Biochemist: How does a nanobody grip a patch of strands and loops where arginines, aspartates and exposed backbone lie side by side? That is the problem posed by this site on a ribosomal protein L7/L12 C-terminal domain-containing protein.

The target sequence is: MSESAPSSPCPECGQPQTVTEQGLSLIARCGGCGWMVATTNPHHPIMDRTPYTLRVRAGDLPTASAVARLAVALGIGVKRARDLIAQDLPVAENVLALEAIRLHGVLAGAGLQVGITPPLRWPLERRD

The starting nanobody is: EVQLVESGGGLVQAGGSLRLSCVASGITVSRYYVAWYRQPPGNERDWVATIYRTTGDLADSVKGRFTVSRDNAKNTLYLQMNSLEPEDTATYYCWDQTNNIWGQGTLVTVSS

In silico complex, binder last:
Amino acid sequence: MSESAPSSPCPECGQPQTVTEQGLSLIARCGGCGWMVATTNPHHPIMDRTPYTLRVRAGDLPTASAVARLAVALGIGVKRARDLIAQDLPVAENVLALEAIRLHGVLAGAGLQVGITPPLRWPLERRD
Amino acid sequence: EVQLVESGGGLVQAGGSLRLSCVASGITVSRYYVAWYRQPPGNERDWVATIYRTTGDLADSVKGRFTVSRDNAKNTLYLQMNSLEPEDTATYYCWDQTNNIWGQGTLVTVSS
């Protein structure tokens, strides 16, 4: 990594800055004099243009439960949800990172095992 | 207690082949997404392959040379690596994507 964020001296007082990520912004803040700046976060998933594919499996759930949970989570019919799980078919294709992260949260929150291809370059929130 | 144990690594000449195994316990591997990754020396872990049904998605750098398979009776994933190149030198890992569980890895060294 280049410096992960601006760590240049504070332009007002010369003291080191603390850099934090807040959504789409990197915030550089000087603890010495209170100077701060916000800039575009180059590490934000919106910058990732990779097309992702998502699939689901039942894990420890009974298959009928996984099917029902998928049907509810996606607002689709039970027969379609069953086919998606039984045949390991994509539940979403060619989605960008932000949508893949959102769908992962919805599907994993429903108790499903979620497979994403290629693997996300972005950390997923731990649900434990 | 989910465990993934990789084996089958070793030293091999360029152009050679190896078959890696990933034995899972605590999960039924066909009901979860377990993928192969590798970490070249001094680099980050890179995705290699994931199996879907009976076929797999592979990283572009290994397509045509590697194949992935699963034996459900043995609860084991395999990575068949053919036409190995020195750039394939890495520690190879299994990763349970959903539960964020890694195996301990198996080292593959490809000499030129």
């Amino acid at each position: 990594m280049s410096e992960s964020a601006p760590s240049s001296p504070c332009p007002e007082c010369g003291q080191p800055q603390t850099v934090t990520e807040q959504g789409l912004s990197l915030i550089a803040r000087c603890g010495g004099c209170g100077w701060m700046v916000a800039t575009t976060n180059p590490h934000h998933p919106i910058m990732d243009r990779t097309p992702y594919t998502l699939r689901v499996r039942a894990g420890d759930l009974p298959t009928a439960s996984a099917v029902a949970r998928l049907a509810v989570a996606l607002g689709i019919g039970v027969k379609r949800a069953r086919d998606l799980i039984a045949q390991d078919l994509p539940v979403a294709e060619n989605v960008l990172a932000l949508e893949a992260i959102r769908l992962h949260g919805v599907l994993a929150g429903a108790g499903l095992q979620v497979g994403i291809t290629p693997p996300l370059r972005w950390p997923l929130e731990r649900r434990d | 207690e989910v465990q993934l144990v990789e084996s089958g690594g070793g030293l091999v000449q360029a152009g050679g082949s190896l078959r890696l195994s990933c034995v899972a316990s605590g999960i039924t591997v066909s009901r979860y997404y377990v993928a192969w990754y590798r970490q070249p020396p001094g680099n980050e872990r890179d995705w290699v392959a994931t199996i879907y049904r009976t076929t797999g998605d592979l990283a572009d750098s290994v397509k045509g040379r590697f194949t992935v398979s699963r034996d459900n009776a043995k609860n084991t994933l395999y990575l068949q690596m053919n036409s190995l190149e020195p750039e394939d030198t890495a520690t190879y890992y299994c990763w349970d994507q959903t539960n964020n569980i890694w195996g301990q890895g198996t080292l593959v060294t490809v000499s030129s």

Structural biologist: Every structure and binding change here is computed from modelled interfaces, and none is measured. Numbering runs sequentially along each chain, without an antibody scheme. Each design mutates the best one so far, the incumbent.

Biochemist: Where does tyrosine 32 to arginine, in CDR1, stand relative to the starting nanobody?

Structural biologist: Behind it in predicted binding. Tyr32 lies against the target's Gly59 and Gln113, hydrogen bonds to its Asp60, and uses its own backbone to bond to target Arg57. The mutant has no reliable placement, so I can't say which loss matters.

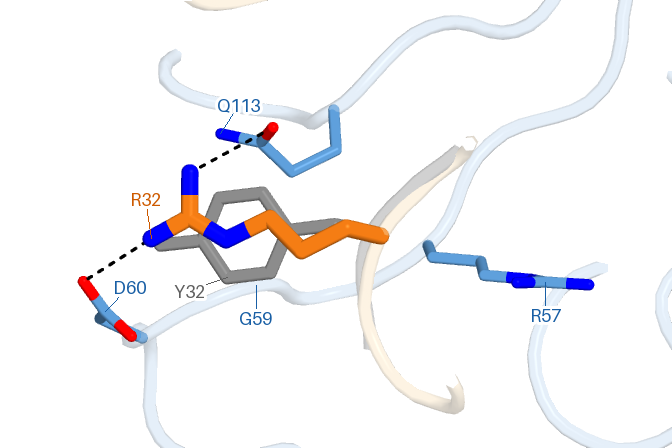
Tyrosine 32 to arginine near target Arg57, Gly59, Asp60 and Gln113, with the old side chain gray, the new one orange and target residues blue. Dashes in these pictures mark polar contacts in a single prediction; the discussion ignores those that don't recur across predictions.

Biochemist: Would skipping tyrosine 52 to asparagine, in CDR2, mean missing a better binder?

Structural biologist: Yes, it is predicted to bind better and becomes the incumbent. Tyr52 touches the target's Arg55 and Asp88 and hydrogen bonds to its Thr117; Asn52 keeps only the Arg55 contact. However, binder Thr50 now meets Thr117, binder Asp57 hydrogen bonds to it, and binder Gln97 bonds to the backbone of target Val114. The smaller side chain may let its neighbors settle closer.

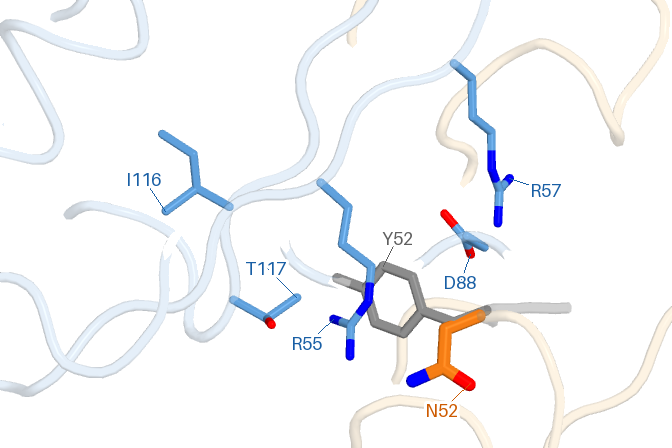
Tyrosine 52 to asparagine, with target Arg55, Asp88 and Thr117.

Biochemist: Say whether arginine 53 to lysine raises binding.

Structural biologist: It doesn't; predicted binding falls. This CDR2 residue keeps its backbone hydrogen bond to target Asp88, but leans on that aspartate instead of target Gln87. Binder Tyr37 also gains contact with target Pro119. With the charge unchanged, these shifts don't clearly explain the decline.

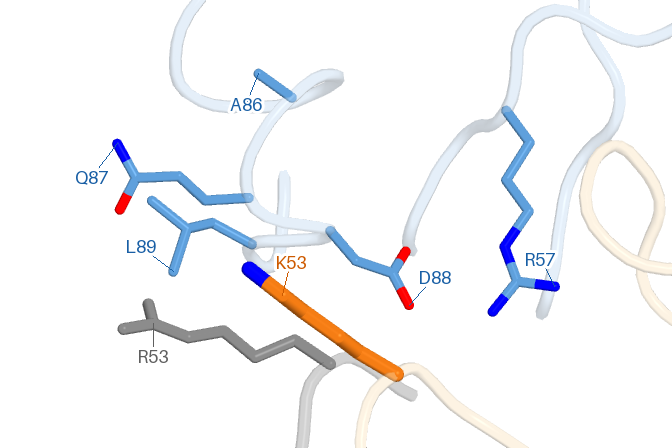
Arginine 53 to lysine, beside target Gln87 and Asp88.

Biochemist: How does tyrosine 33 to leucine compare with the incumbent?

Structural biologist: Far behind in the predictions. Tyr33, in CDR1, spans two target strands, covering Arg55 to Arg57 and Gln113 to Gly115. The leucine design finds no convincing pose, perhaps because a shorter, branched side chain cannot cover that surface as a flat ring does.

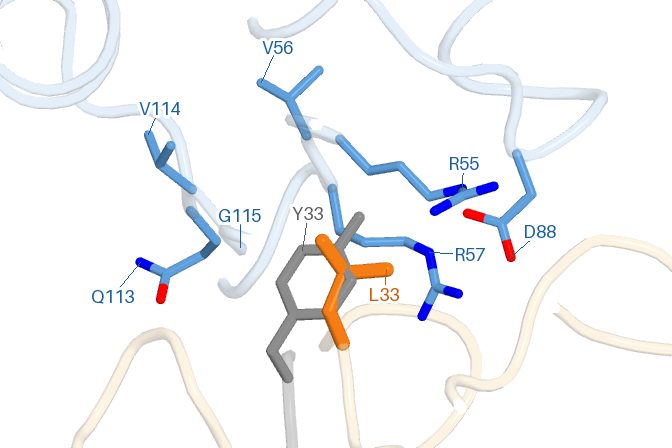
Tyrosine 33 to leucine, with target Arg55 to Arg57 and Gln113 to Gly115.

Biochemist: If I drop tyrosine 33 to phenylalanine, do I miss a better binder?

Structural biologist: Yes, keep it; modelled binding improves, and Phe33 joins Asn52 in the incumbent. The ring retains its contacts on both strands, while the hydrogen bonds to target Asp88 and the backbone of target Val56 disappear. Possibly those bonds don't repay the cost of stripping water from the hydroxyl.

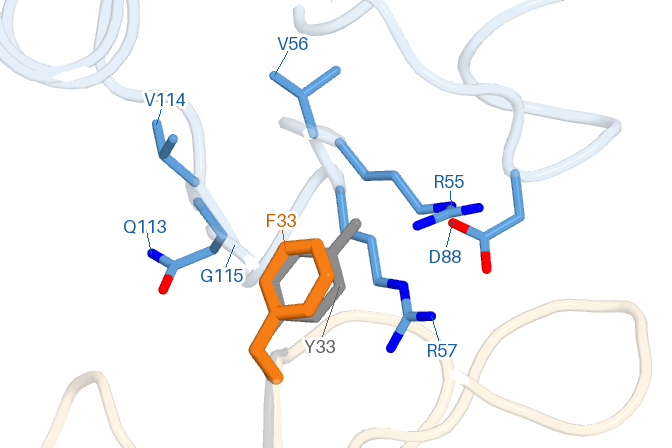
Tyrosine 33 to phenylalanine, with target Val56, Asp88 and nearby strand residues.

Biochemist: Does aspartate 57 to asparagine, in CDR2, raise binding?

Structural biologist: No, it lowers predicted binding sharply. Binder Asp57 forms a salt bridge with target Arg55 and a hydrogen bond with target Thr117. Asparagine loses both and merely touches Thr117, which also loses contact with binder Thr50. Since the shape hardly changes, the charge probably matters.

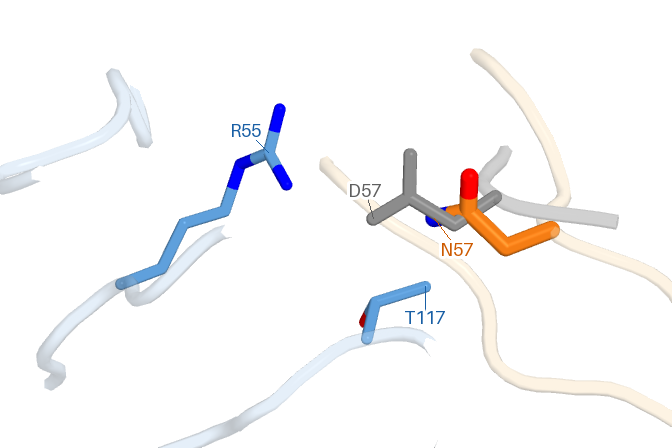
Aspartate 57 to asparagine, with target Arg55 and Thr117.

Biochemist: Where does a design combining arginine 31 to tryptophan, asparagine 52 to aspartate, arginine 53 to glutamate and aspartate 57 to glutamate stand?

Structural biologist: Far behind the incumbent, as computed, with no dependable pose. In the incumbent, Arg31 hydrogen bonds to the target backbone at Gly59 and Leu61. Replacing it could loosen CDR1, and an acidic CDR2 could repel target Asp88, but no single mutation can be blamed.

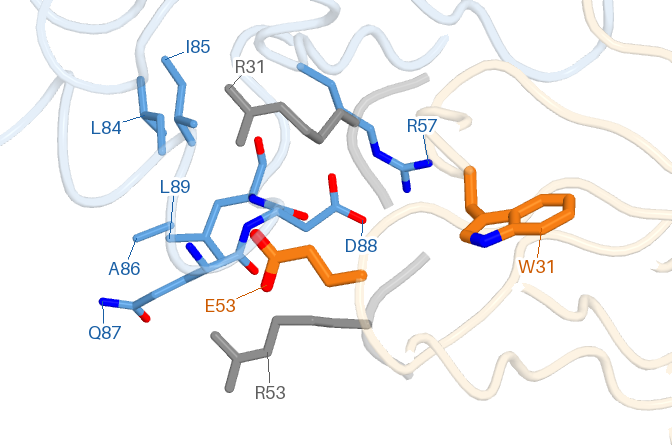
Arginine 31 to tryptophan and arginine 53 to glutamate, laid onto the incumbent's pose, with target Arg57 and Leu84 to Leu89.

Biochemist: Would I miss an improvement by dropping aspartate 57 to glutamate on its own?

Structural biologist: No, binding is expected to decline. Glutamate preserves the salt bridge to target Arg55 and both the hydrogen bond and the packing with target Thr117. The contacts therefore don't explain the result.

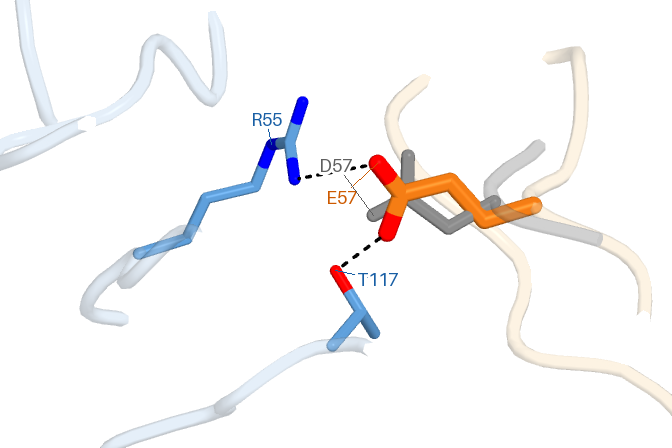
Aspartate 57 to glutamate, with target Arg55 and Thr117.

Biochemist: Tell me whether phenylalanine 33 to serine raises binding.

Structural biologist: It doesn't; the prediction is much weaker binding. Phe33 covers both target strands, whereas the serine design cannot be placed with confidence. Together with leucine, this suggests that the position needs a broad aromatic face.

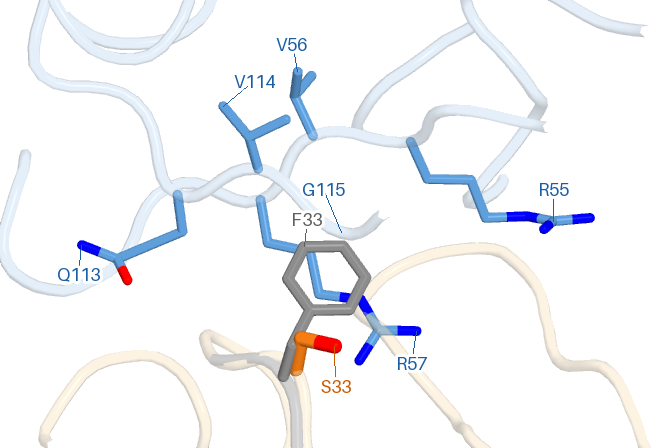
Phenylalanine 33 to serine, laid onto the incumbent's pose, with target Arg55 to Arg57 and Gln113 to Gly115.

Biochemist: How do arginine 31 to threonine, tyrosine 32 to phenylalanine, phenylalanine 33 to tyrosine and aspartate 57 to threonine fare together?

Structural biologist: They fall far behind in predicted binding, and the new contacts are uncertain. The design removes the acid that pairs with target Arg55 and alters the residues holding the target's Gly59 loop. Either could contribute, as could the restored hydroxyl at binder position 33.

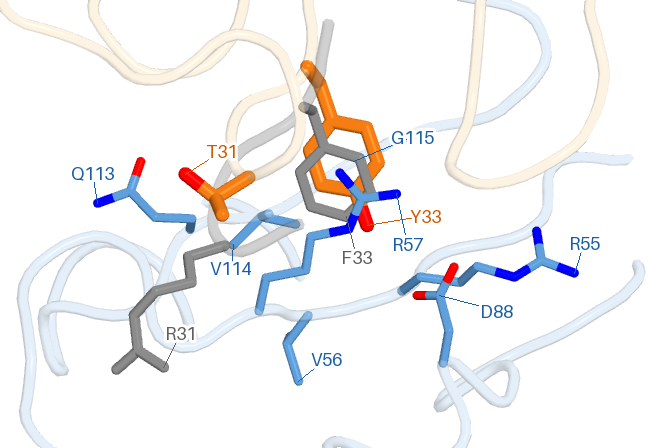
Phenylalanine 33 to tyrosine and arginine 31 to threonine, with target Arg55 to Arg57, Asp88 and Gln113 to Gly115.

Biochemist: Suppose I leave out aspartate 57 to phenylalanine. Am I losing a better binder?

Structural biologist: No, drop it; computed binding declines steeply. The ring touches target Thr117, but the hydrogen bond there and the salt bridge to target Arg55 vanish. Binder Trp47 and Thr50 also lose Thr117. Binder Thr98 replaces Gln97 in bonding to target Val114, and binder Tyr37 reaches target Pro119, apparently without making up for the missing acid.

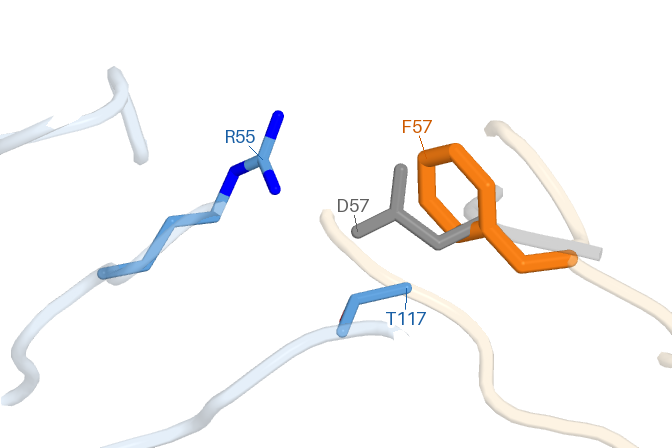
Aspartate 57 to phenylalanine, with target Arg55 and Thr117.

Biochemist: Does reverting asparagine 52 to tyrosine raise binding?

Structural biologist: No, it lowers modelled binding. Tyrosine keeps the contact with target Arg55 and adds target Asp88, so touching more residues is no guarantee of a gain. Asparagine is favored whether binder position 33 holds tyrosine or phenylalanine.

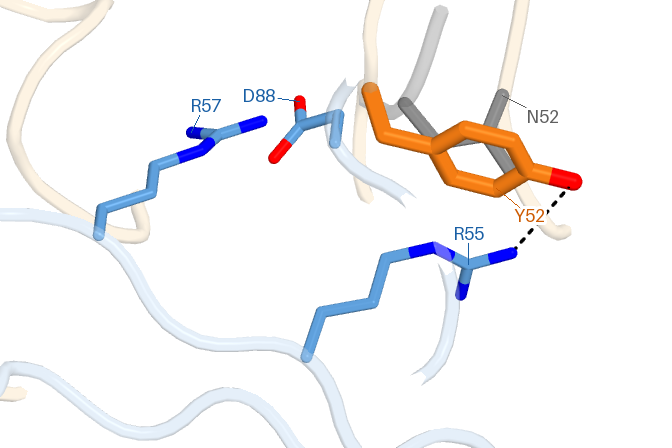
Asparagine 52 to tyrosine, with target Arg55, Arg57 and Asp88.

Biochemist: Where would you place tyrosine 32 to leucine, phenylalanine 33 to tyrosine, arginine 53 to serine and aspartate 57 to glutamate, combined?

Structural biologist: Far behind the incumbent, by prediction, and without a trustworthy pose. Tyr33 and Glu57 are each disfavored in single comparisons. The other mutations may cost the contacts with target Asp60 and Gln87, but I can't separate their effects.

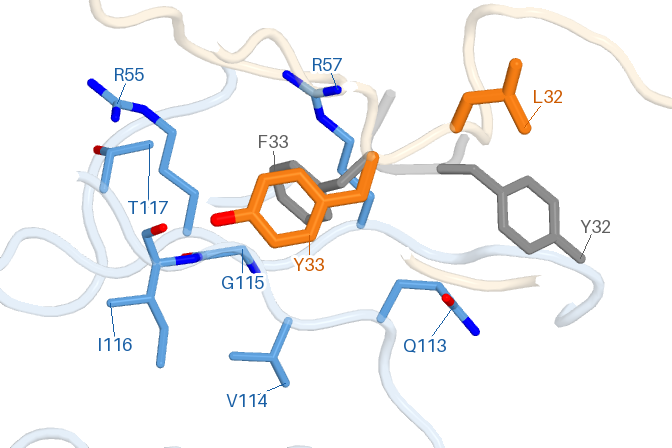
Phenylalanine 33 to tyrosine and tyrosine 32 to leucine, laid onto the incumbent's pose, with target Arg55, Arg57 and Gln113 to Thr117.

Biochemist: Take arginine 31 to lysine, phenylalanine 33 to tyrosine, threonine 50 to serine and arginine 53 to glycine. Would dropping that design cost me a better binder?

Structural biologist: No, predicted binding declines. Lys31 keeps its backbone pairing with target Gly59 but lacks arginine's side-chain hydrogen bonds. Ser50 lets go of target Thr117, and Gly53 of target Gln87. Binder Asp57 loses its salt bridge, and binder Trp47 slips off target Thr117 and Pro118. Hydrogen bonds gained by binder Tyr33 and Asn52 seem insufficient to offset all that.

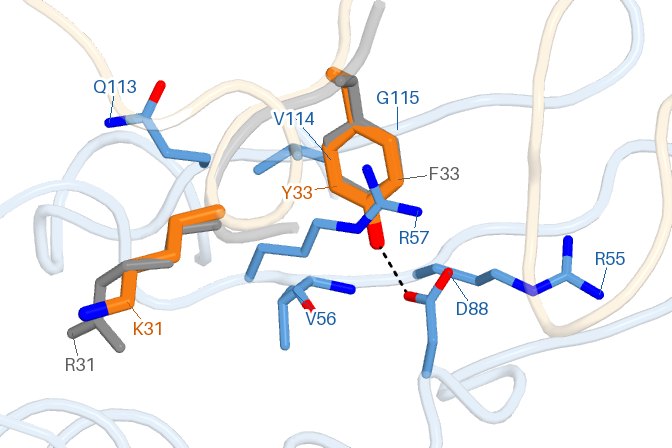
Phenylalanine 33 to tyrosine and arginine 31 to lysine, with target Val56, Asp88 and nearby strand residues.

Biochemist: Say whether tyrosine 32 to histidine, isoleucine 51 to tyrosine, arginine 53 to glycine and aspartate 57 to glutamate together raise binding.

Structural biologist: They do, by a large predicted margin, and all four enter the incumbent. His32 stays against target Gly59 and Gln113 but gives up the bonds to target Asp60. Tyr51 and Gly53 keep their backbone bonds to target Arg57 and Asp88, respectively, though contact with target Gln87 goes. Glu57 retains the salt bridge and now lies along target Arg55, touching target Thr117 without the hydrogen bond. The backbone of binder Val29 gains a bond to target Arg57.

The loops may settle differently as a group, but the contacts don't account for so large a gain, and no mutation earns the credit alone. Glu57 by itself is unfavorable, so context probably matters.

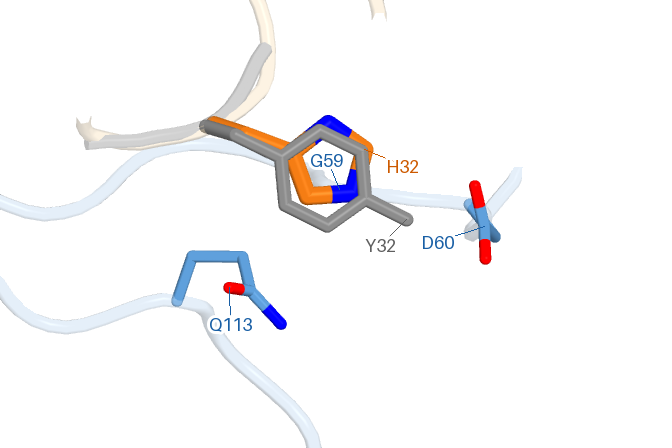
Tyrosine 32 to histidine, with target Gly59, Asp60 and Gln113.

Biochemist: Against that incumbent, where do arginine 31 to lysine, histidine 32 to valine, tyrosine 51 to asparagine and threonine 98 to arginine stand as one design?

Structural biologist: Far behind in computed binding. Lys31 loses arginine's side-chain bonds to target Gly59, Leu61 and Thr63, and Val32 no longer touches Gly59. Asn51 keeps the backbone bond. In CDR3, Arg98 trades a hydrogen bond to target Gln113 for a salt bridge with target Asp60, but sits against the like-charged target Arg127. A looser CDR1 and that repulsion may both contribute.

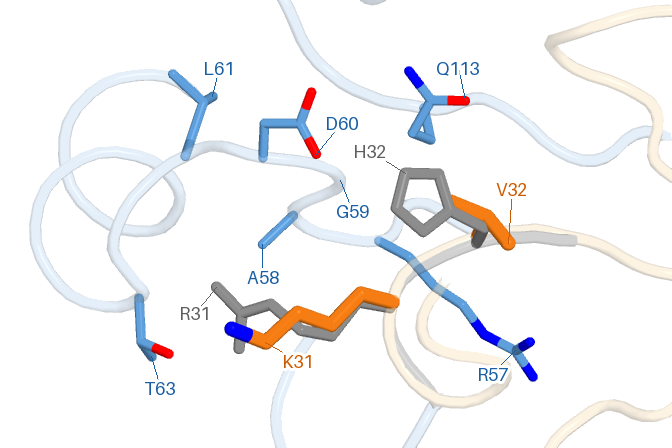
Arginine 31 to lysine and histidine 32 to valine, with target Gly59, Leu61, Thr63 and Gln113.

Biochemist: Would omitting glutamate 57 to arginine mean missing a better binder?

Structural biologist: No, it is expected to bind far worse, so the incumbent stays. Glu57 pairs with target Arg55, while the mutant has no credible pose. Putting one positive charge opposite another is the likely problem.

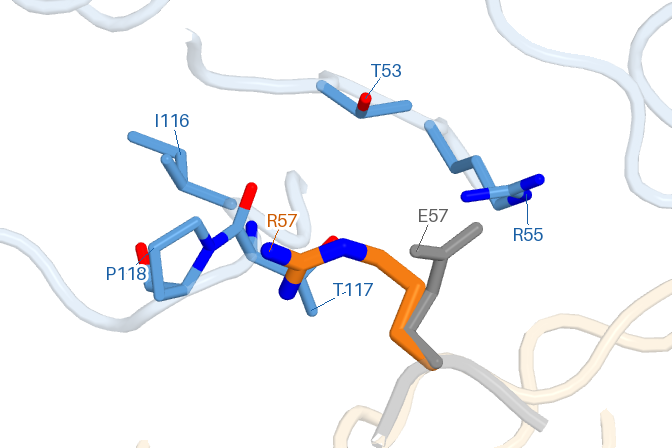
Glutamate 57 to arginine, laid onto the incumbent's pose, with target Arg55 and Thr117.

Biochemist: Which design comes out best overall?

Structural biologist: The one carrying His32, Phe33, Tyr51, Asn52, Gly53 and Glu57. Its interface is modelled confidently, and it is predicted to bind far better than the start.

Its sequence is: EVQLVESGGGLVQAGGSLRLSCVASGITVSRHFVAWYRQPPGNERDWVATYNGTTGELADSVKGRFTVSRDNAKNTLYLQMNSLEPEDTATYYCWDQTNNIWGQGTLVTVSS

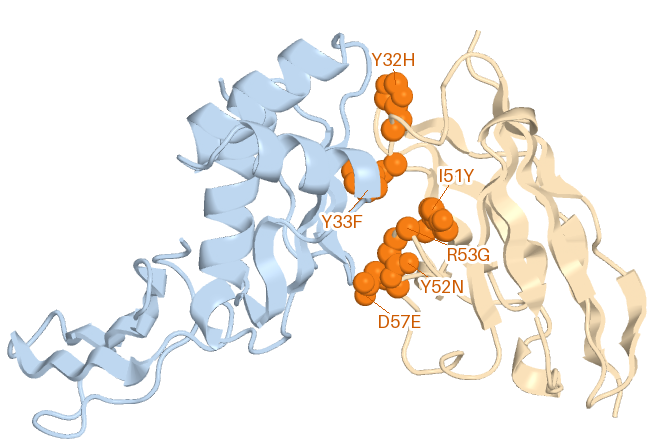
The whole final complex, with the target pale blue, the binder pale orange and side chains that differ from the start as orange spheres.

Biochemist: So what does this target want from a binder?

Structural biologist: The predictions favor an aromatic ring at binder position 33, preferably phenylalanine, across the two target strands. They favor an acid at binder position 57 facing target Arg55: aspartate in the direct comparison, though glutamate serves alongside His32, Tyr51 and Gly53. At position 52 they prefer compact asparagine to tyrosine.

Around that core, binder Arg31 and His32 hold the target's Gly59 loop, while positions 29, 51 and 53 bond through their backbones. Framework Trp47 covers target Thr117 to Pro119, and CDR3 Gln97 and Thr98 hydrogen bond to target Val114 and Gln113, though the individual worth of these contacts is unknown.

The predictions argue most clearly against leucine or serine at 33 and a neutral or positive residue at 57. They also disfavor arginine at 32 and lysine at 53 and, with less certainty because other mutations accompany it, any replacement of Arg31.